Designing a nanobody against a histidine kinase

The target is a histidine kinase from Enteroscipio rubneri, possibly a single domain of it.

Target sequence: MELYERLAIKFLDDRHVEALLRRIEAGDSEAAYREAHSLKGVAGNLSFSALYRQASALSDALCAGDLGSARALMPQLLRVYDDVVSMLEPCRQGERSSDALVRDAEQRAEDDRRHRLSSERIGA

Starting nanobody, numbered sequentially along the chain: DVQLQASGGGSVQAGGSLRLSCVASQNSSTFMLMGWYRQVPGSQRERVALISEDGGTYAGSVEGRFTISRDNAKNSIYLQMNNLKPEDSAVYYCRAKSRYIYWGQGTQVTVSS

All structures and effects reported here come from computational prediction, not measurement.

1. Problem: What happens when the binder takes L33F in CDR1 and L50F in CDR2?

Solution: The predicted effect is negative, so the parent sequence stays. Both rings keep the leucines' contacts, position 33 with target Y81 and D82 and position 50 with target R79 and D82, and both also reach target L78. But the binder shifts, and its R99 loses its bonds to target D13 and R92. The added bulk may displace it, though neither substitution is tested alone.

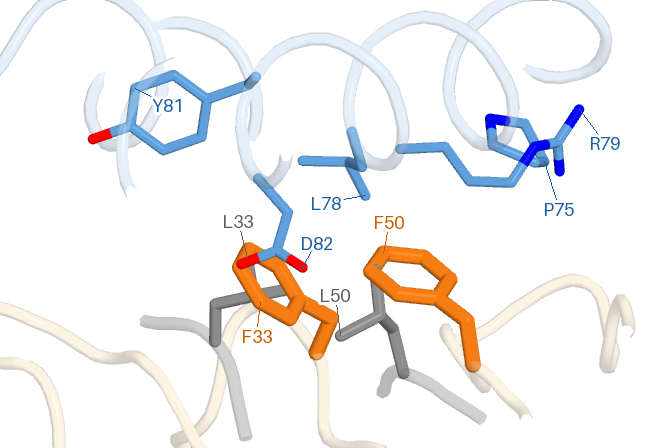
L33F and L50F near target L78, R79, Y81 and D82, with old side chains in gray, new ones in orange and target residues in blue. The close-ups each come from a single predicted structure, whose polar contacts are dashed; the description keeps to bonds found in a majority of the models.

2. Problem: How does the binder fare with R99N in CDR3?

Solution: The prediction is essentially unchanged, and the parent is retained. The arginine forms a salt bridge with target D13 but sits near the like charge of target R92. Asparagine has neither interaction and hydrogen-bonds to target R15 instead. Both make a backbone hydrogen bond to R92. The salt bridge appears replaceable.

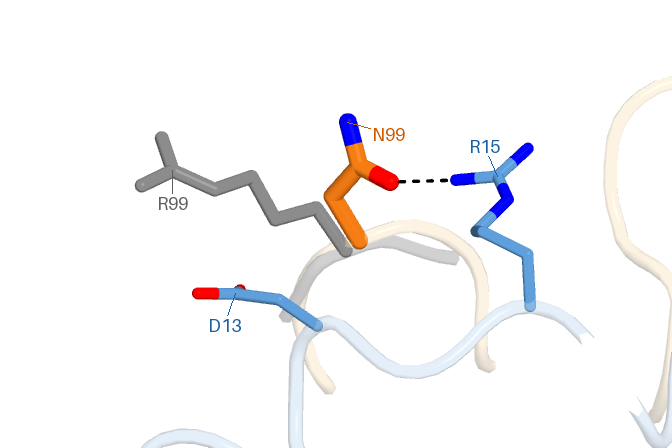
R99N with target D13 and R15.

3. Problem: What does K97I, also in CDR3, do?

Solution: This variant is expected to be a much weaker binder and is dropped. The lysine lies against target Y81 and V85 and hydrogen-bonds to the backbone of target L12. Isoleucine has no amine for that bond, which may explain the loss, but the variant has no reliable pose to inspect.

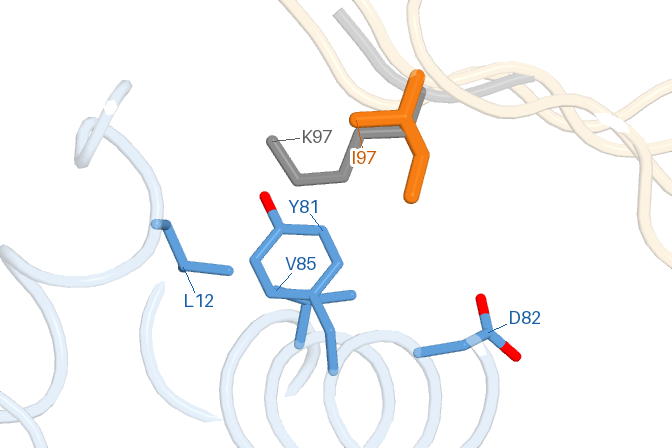
K97I, laid onto the parent's pose, with target L12, Y81, D82 and V85.

4. Problem: What follows from pairing L33K in CDR1 with K97L in CDR3?

Solution: The pair comes out far behind in the prediction and is not kept. The model cannot place this variant with confidence. It puts a charge where leucine rested against target Y81 and D82, and again removes the amine that bonds to target L12. Either change could be responsible.

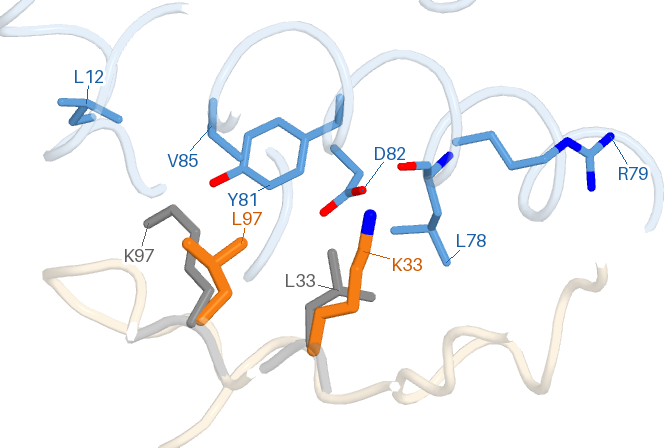
L33K and K97L, laid onto the parent's pose, with target L12, L78, Y81, D82 and V85.

5. Problem: How does R99G in CDR3 compare with the parent?

Solution: The modelled interaction gets weaker, so arginine stays. Glycine only grazes target L12 and R15, and both the salt bridge to target D13 and the backbone bond to target R92 disappear. The binder shifts, and its Y100 leaves R92 too. Since asparagine is tolerated, the likely cost is a more flexible loop that loses its hold on R92.

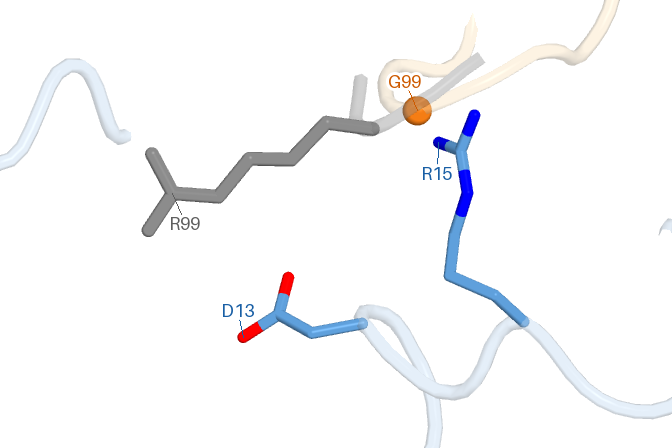
R99G with target D13 and R15.

6. Problem: What about R99K at the same position?

Solution: The predicted effect is neutral, and the parent carries on. Lysine loses the salt bridge to target D13, along with the close approach to the positive charge of target R92, but preserves the backbone bond to R92. This suggests that the loop's backbone matters more here than the arginine side chain.

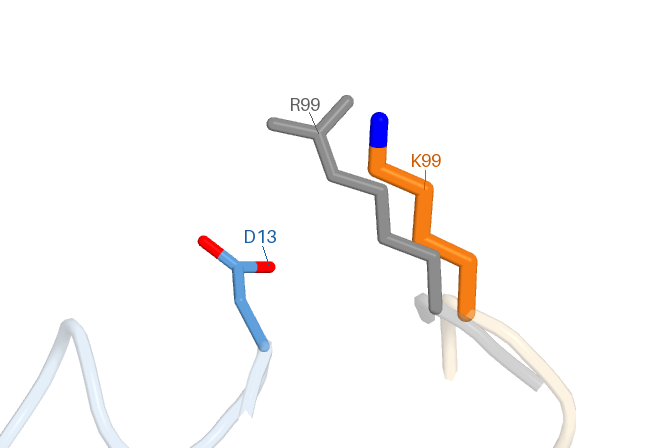
R99K with target D13.

7. Problem: What is the effect of L50K together with D54M, both in CDR2?

Solution: The combination is expected to hurt badly and is discarded. Methionine removes a negative charge near target E25, while lysine replaces a leucine nestled against target R79 and D82. Confining a charge beside R79 could be costly, but with no dependable pose and two substitutions, the cause remains open.

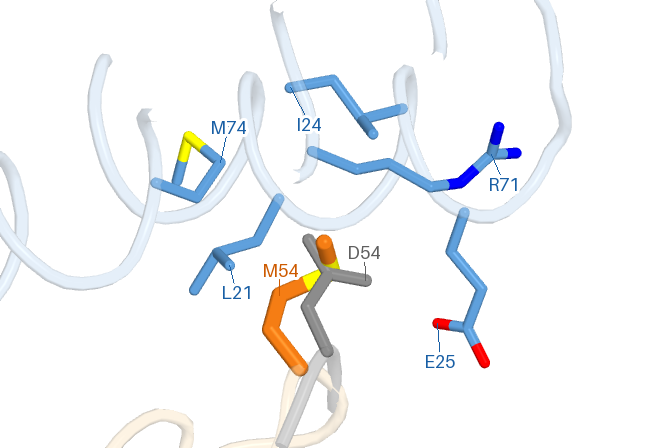
D54M with target L21, I24, E25, R71 and M74.

8. Problem: How does I101Y in CDR3 affect the design?

Solution: It comes out behind in the prediction, so isoleucine remains. Tyrosine touches the same target residues, V85 and E89, but binder K97 loses its contact with V85. The larger ring may disturb the way these CDR3 side chains fit together on the helix.

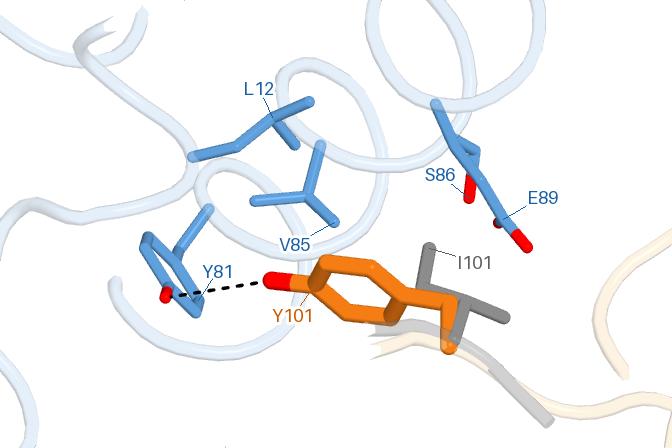
I101Y with target L12, Y81, V85, S86 and E89.

9. Problem: And what does I101T do there?

Solution: The predicted effect is strongly negative, and the parent stands. Threonine still meets target E89 but no longer covers target V85. The binder moves, and its L50 comes away from target R79. Threonine branches like isoleucine but is shorter and polar, so a well-fitted hydrophobic contact with V85 probably matters.

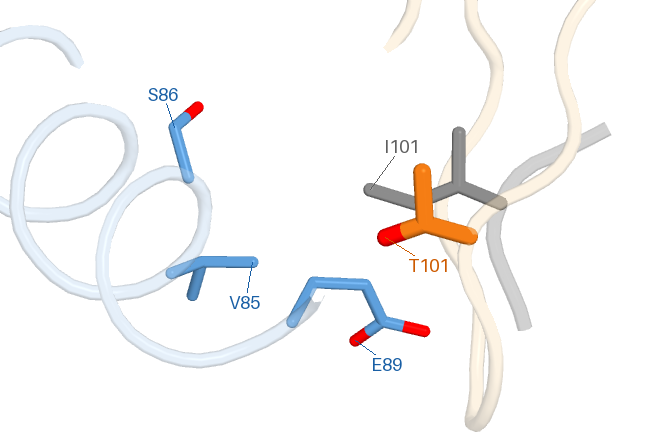
I101T with target V85, S86 and E89.

10. Problem: What comes of E53L in CDR2?

Solution: This variant is expected to be a stronger binder and becomes the parent sequence. The glutamate hardly reaches target R22 and E25, whereas leucine settles against both and against target L21. The gain plausibly comes from covering L21 and the hydrocarbon stems of its charged neighbours, while removing a negative charge near E25.

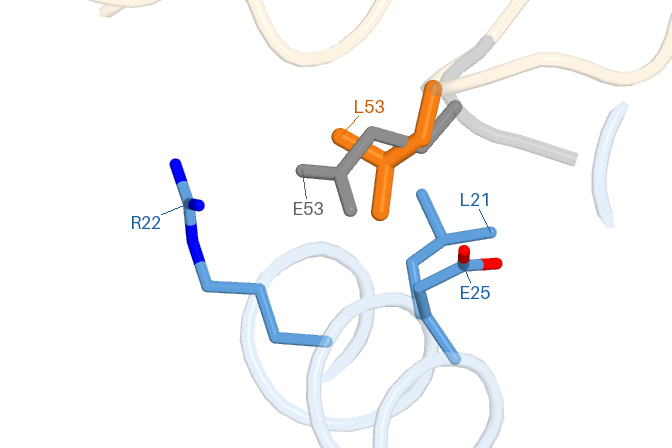
E53L with target L21, R22 and E25.

11. Problem: How do M32V in CDR1 and T57A in CDR2 perform together?

Solution: The modelled interaction gets stronger, and both are carried forward. Valine keeps the methionine's contacts with target V17 and E18 but gives up L21 and Y81. Alanine stays against target P75 and R79 without the threonine's hydrogen bond to R79. Elsewhere, binder L50 reaches target L78, and the backbone of binder S29 bonds to target R22. Smaller side chains may let the surfaces settle together, though the credit cannot be divided.

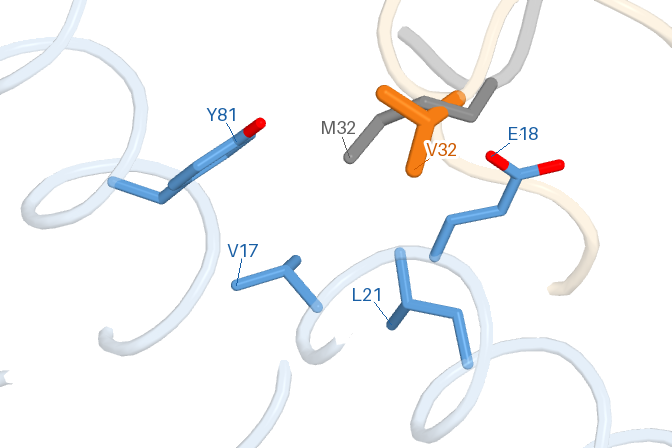
M32V with target V17, E18, L21 and Y81.

12. Problem: What results from D54E in CDR2 combined with R99D in CDR3?

Solution: The variant comes out level in the prediction, and neither substitution is adopted. Glutamate extends the contact at target E25 to I24 and forms a salt bridge with target R71. Aspartate at 99 swaps the bridge to target D13 for one to target R15 and keeps the backbone bond to target R92. The extra salt bridge brings no net gain, perhaps because exposed charges are already well served by water.

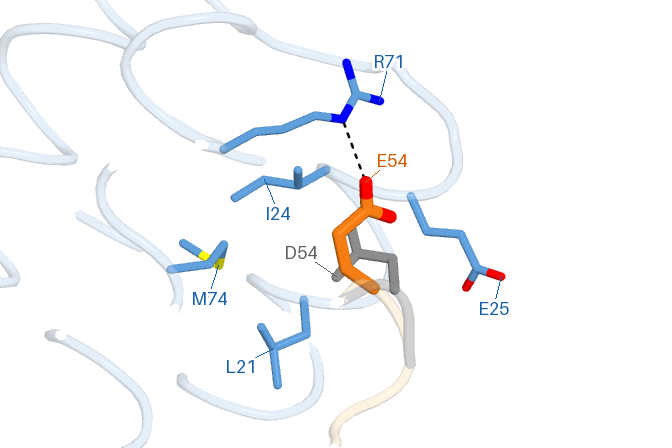
D54E with target L21, I24, E25, R71 and M74.

13. Problem: What if CDR2 takes both L50A and A57L?

Solution: A much weaker binder is expected, so the parent is kept. Alanine at 50 loses the leucine's contacts with target L78, R79 and D82. Leucine at 57 touches R79 but no longer target P75, and binder L33 leaves target Y81. The pair probably opens a gap that the new leucine cannot fill from its position.

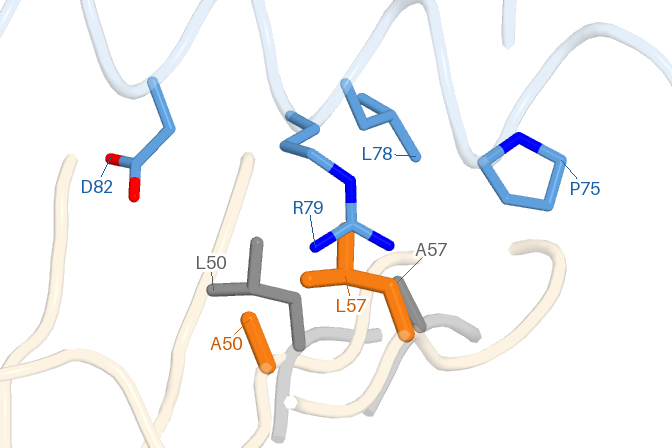
L50A and A57L with target P75, L78, R79 and D82.

14. Problem: How does the design respond to G55I in CDR2?

Solution: The predicted effect is positive, making this the new parent sequence. Glycine only brushes target L78, while isoleucine rests on target M74, P75 and L78. Covering this hydrophobic patch apparently outweighs two losses: the backbone bond from binder S29 to target R22 and the contact of binder S52 with target L21.

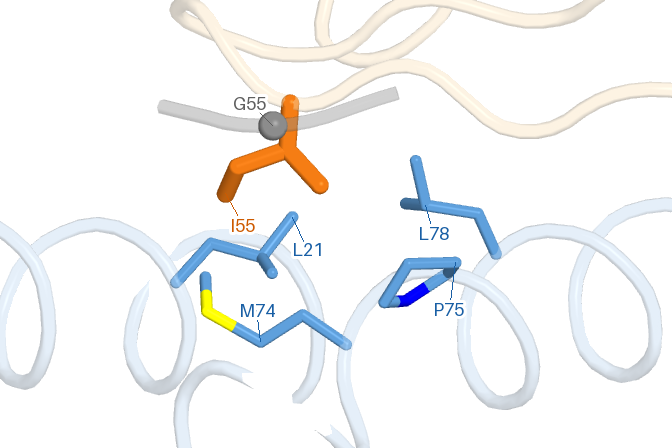
G55I with target L21, M74, P75 and L78.

15. Problem: What do L53F in CDR2 and K97D in CDR3 do together?

Solution: They are expected to hurt, and neither is kept. Phenylalanine holds the leucine's contacts with target L21 and E25 and adds R22. Aspartate loses the lysine's hydrogen bonds to target L12 and Y81 and its packing on Y81 and V85, and it brings a negative charge close to target D82. Given the earlier K97I result, K97D is the likelier cause.

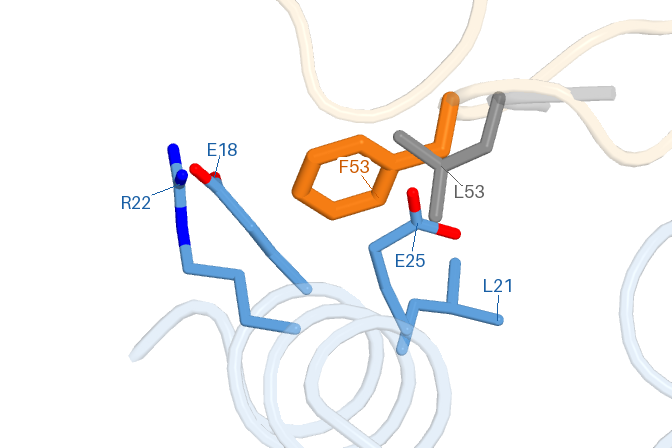
L53F with target E18, L21, R22 and E25.

16. Problem: What is the outcome of S98D with R99S in CDR3?

Solution: The pair comes out ahead in the prediction and enters the parent sequence. Serine at 98 has no lasting contact, and aspartate only skims target L12. Serine at 99 replaces the salt bridge to target D13 with a hydrogen bond and retains the backbone bond to target R92. Farther away, binder V32, I55 and A57 gain contacts with target R15, E25 and L78, respectively. The binder may seat better overall, but the local contacts do not explain the gain or assign it to either substitution.

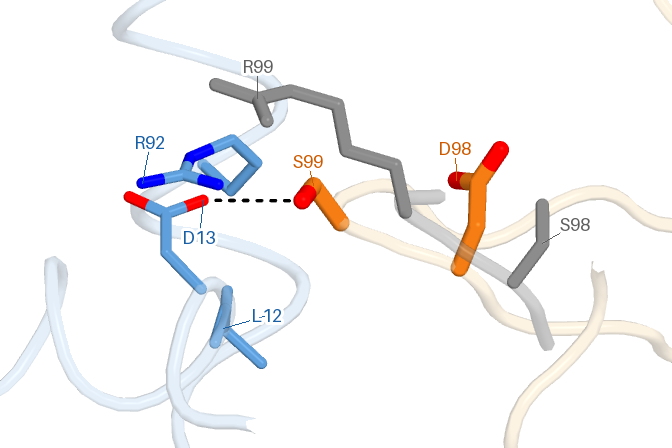
S98D and R99S with target L12, D13 and R92.

17. Problem: What does A57I in CDR2 do?

Solution: The modelled interaction weakens, so alanine stays. Isoleucine keeps target P75 and L78 and adds R79. However, binder R47 and L50 both stop packing against R79, and L50 also loses L78. The larger side chain seems to make its new contact at its neighbours' expense.

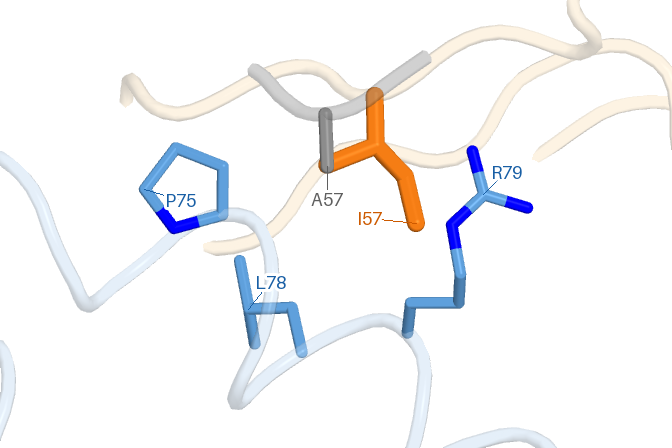
A57I with target P75, L78 and R79.

18. Problem: How does Y58D in CDR2 fare alongside K97I in CDR3?

Solution: This variant falls far behind in the prediction and is set aside. Position 58, previously in only glancing contact with target R79, gains a backbone hydrogen bond to it. Isoleucine at 97 still touches target V85 but loses the hydrogen bonds to target L12 and Y81, and binder I101 also leaves L12. Because K97I alone had a large predicted cost, it is the main suspect.

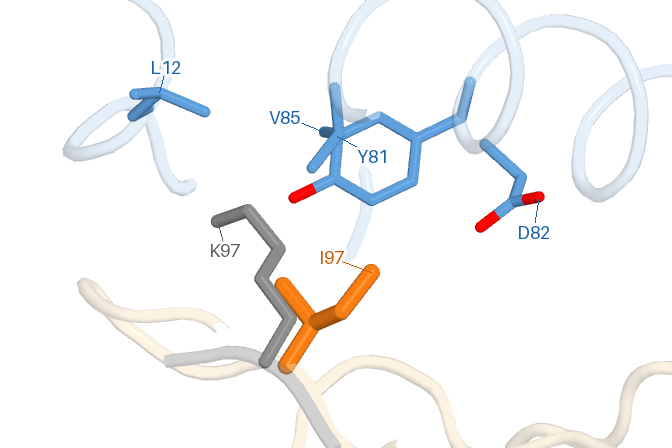
K97I with target L12, Y81, D82 and V85.

19. Problem: What happens with Y58M in CDR2 and R95I in CDR3?

Solution: The predicted effect is negative, and the parent is unchanged. Methionine at 58 also makes a backbone bond to target R79. Isoleucine at 95 finds no lasting partner, whereas arginine forms salt bridges with target D82 and E89 and a hydrogen bond with target S86. Binder K97 gains a bridge to D82, but losing the arginine's network probably costs more, though R95I is not tested alone.

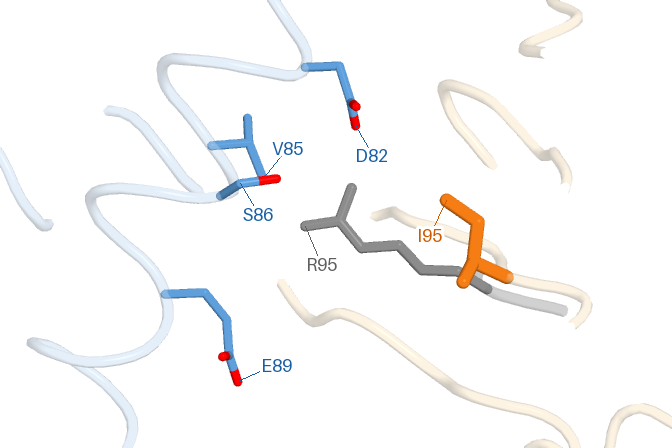
R95I with target D82, V85, S86 and E89.

The best design overall is variant 16, which carries M32V, E53L, G55I, T57A, S98D and R99S. It comes out far ahead of the starting nanobody in the prediction, with a confidently modelled interface.

Final sequence: DVQLQASGGGSVQAGGSLRLSCVASQNSSTFVLMGWYRQVPGSQRERVALISLDIGAYAGSVEGRFTISRDNAKNSIYLQMNNLKPEDSAVYYCRAKDSYIYWGQGTQVTVSS

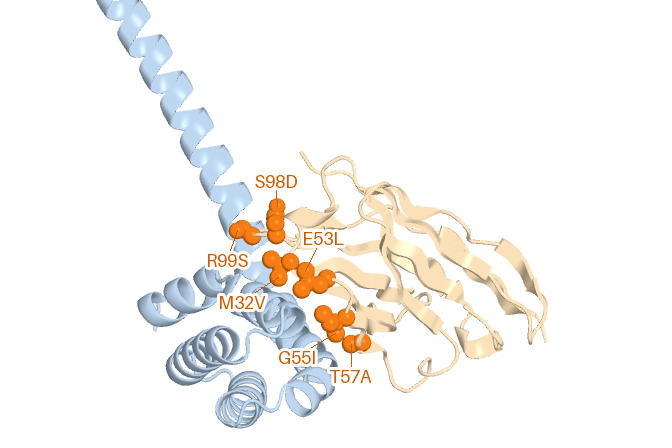
The whole final complex, with the target in pale blue, the binder in pale orange and side chains that differ from the start as orange spheres.

The predictions favor a binder that pairs hydrophobic cover with positive charge on this helical surface. In CDR2, leucine at 53 covers target L21 and R22, isoleucine at 55 covers target M74 and L78, and leucine at 50 lies on target L78, R79 and D82. A small residue suits neighbouring position 57. In CDR1, V32 and L33 sit against target Y81.

The target's acidic residues are met by binder R47, which pairs with D82 and D83, and binder R95, which pairs with D82 and E89. Framework residues Y37 and W103 add hydrogen bonds to D82 and E89, respectively, although neither they nor R47 are varied here. CDR3 does best with lysine at 97, bonding to target Y81 and the L12 backbone, and isoleucine at 101, covering target V85. Position 99 accepts various polar side chains that preserve its backbone bond to target R92.

The predictions argue against replacing K97, putting glycine at 99, using tyrosine or threonine at 101, and placing a bulky residue at 57. With less certainty, since these come from paired substitutions, they also disfavor removing R95 or exchanging the leucines at 33 and 50.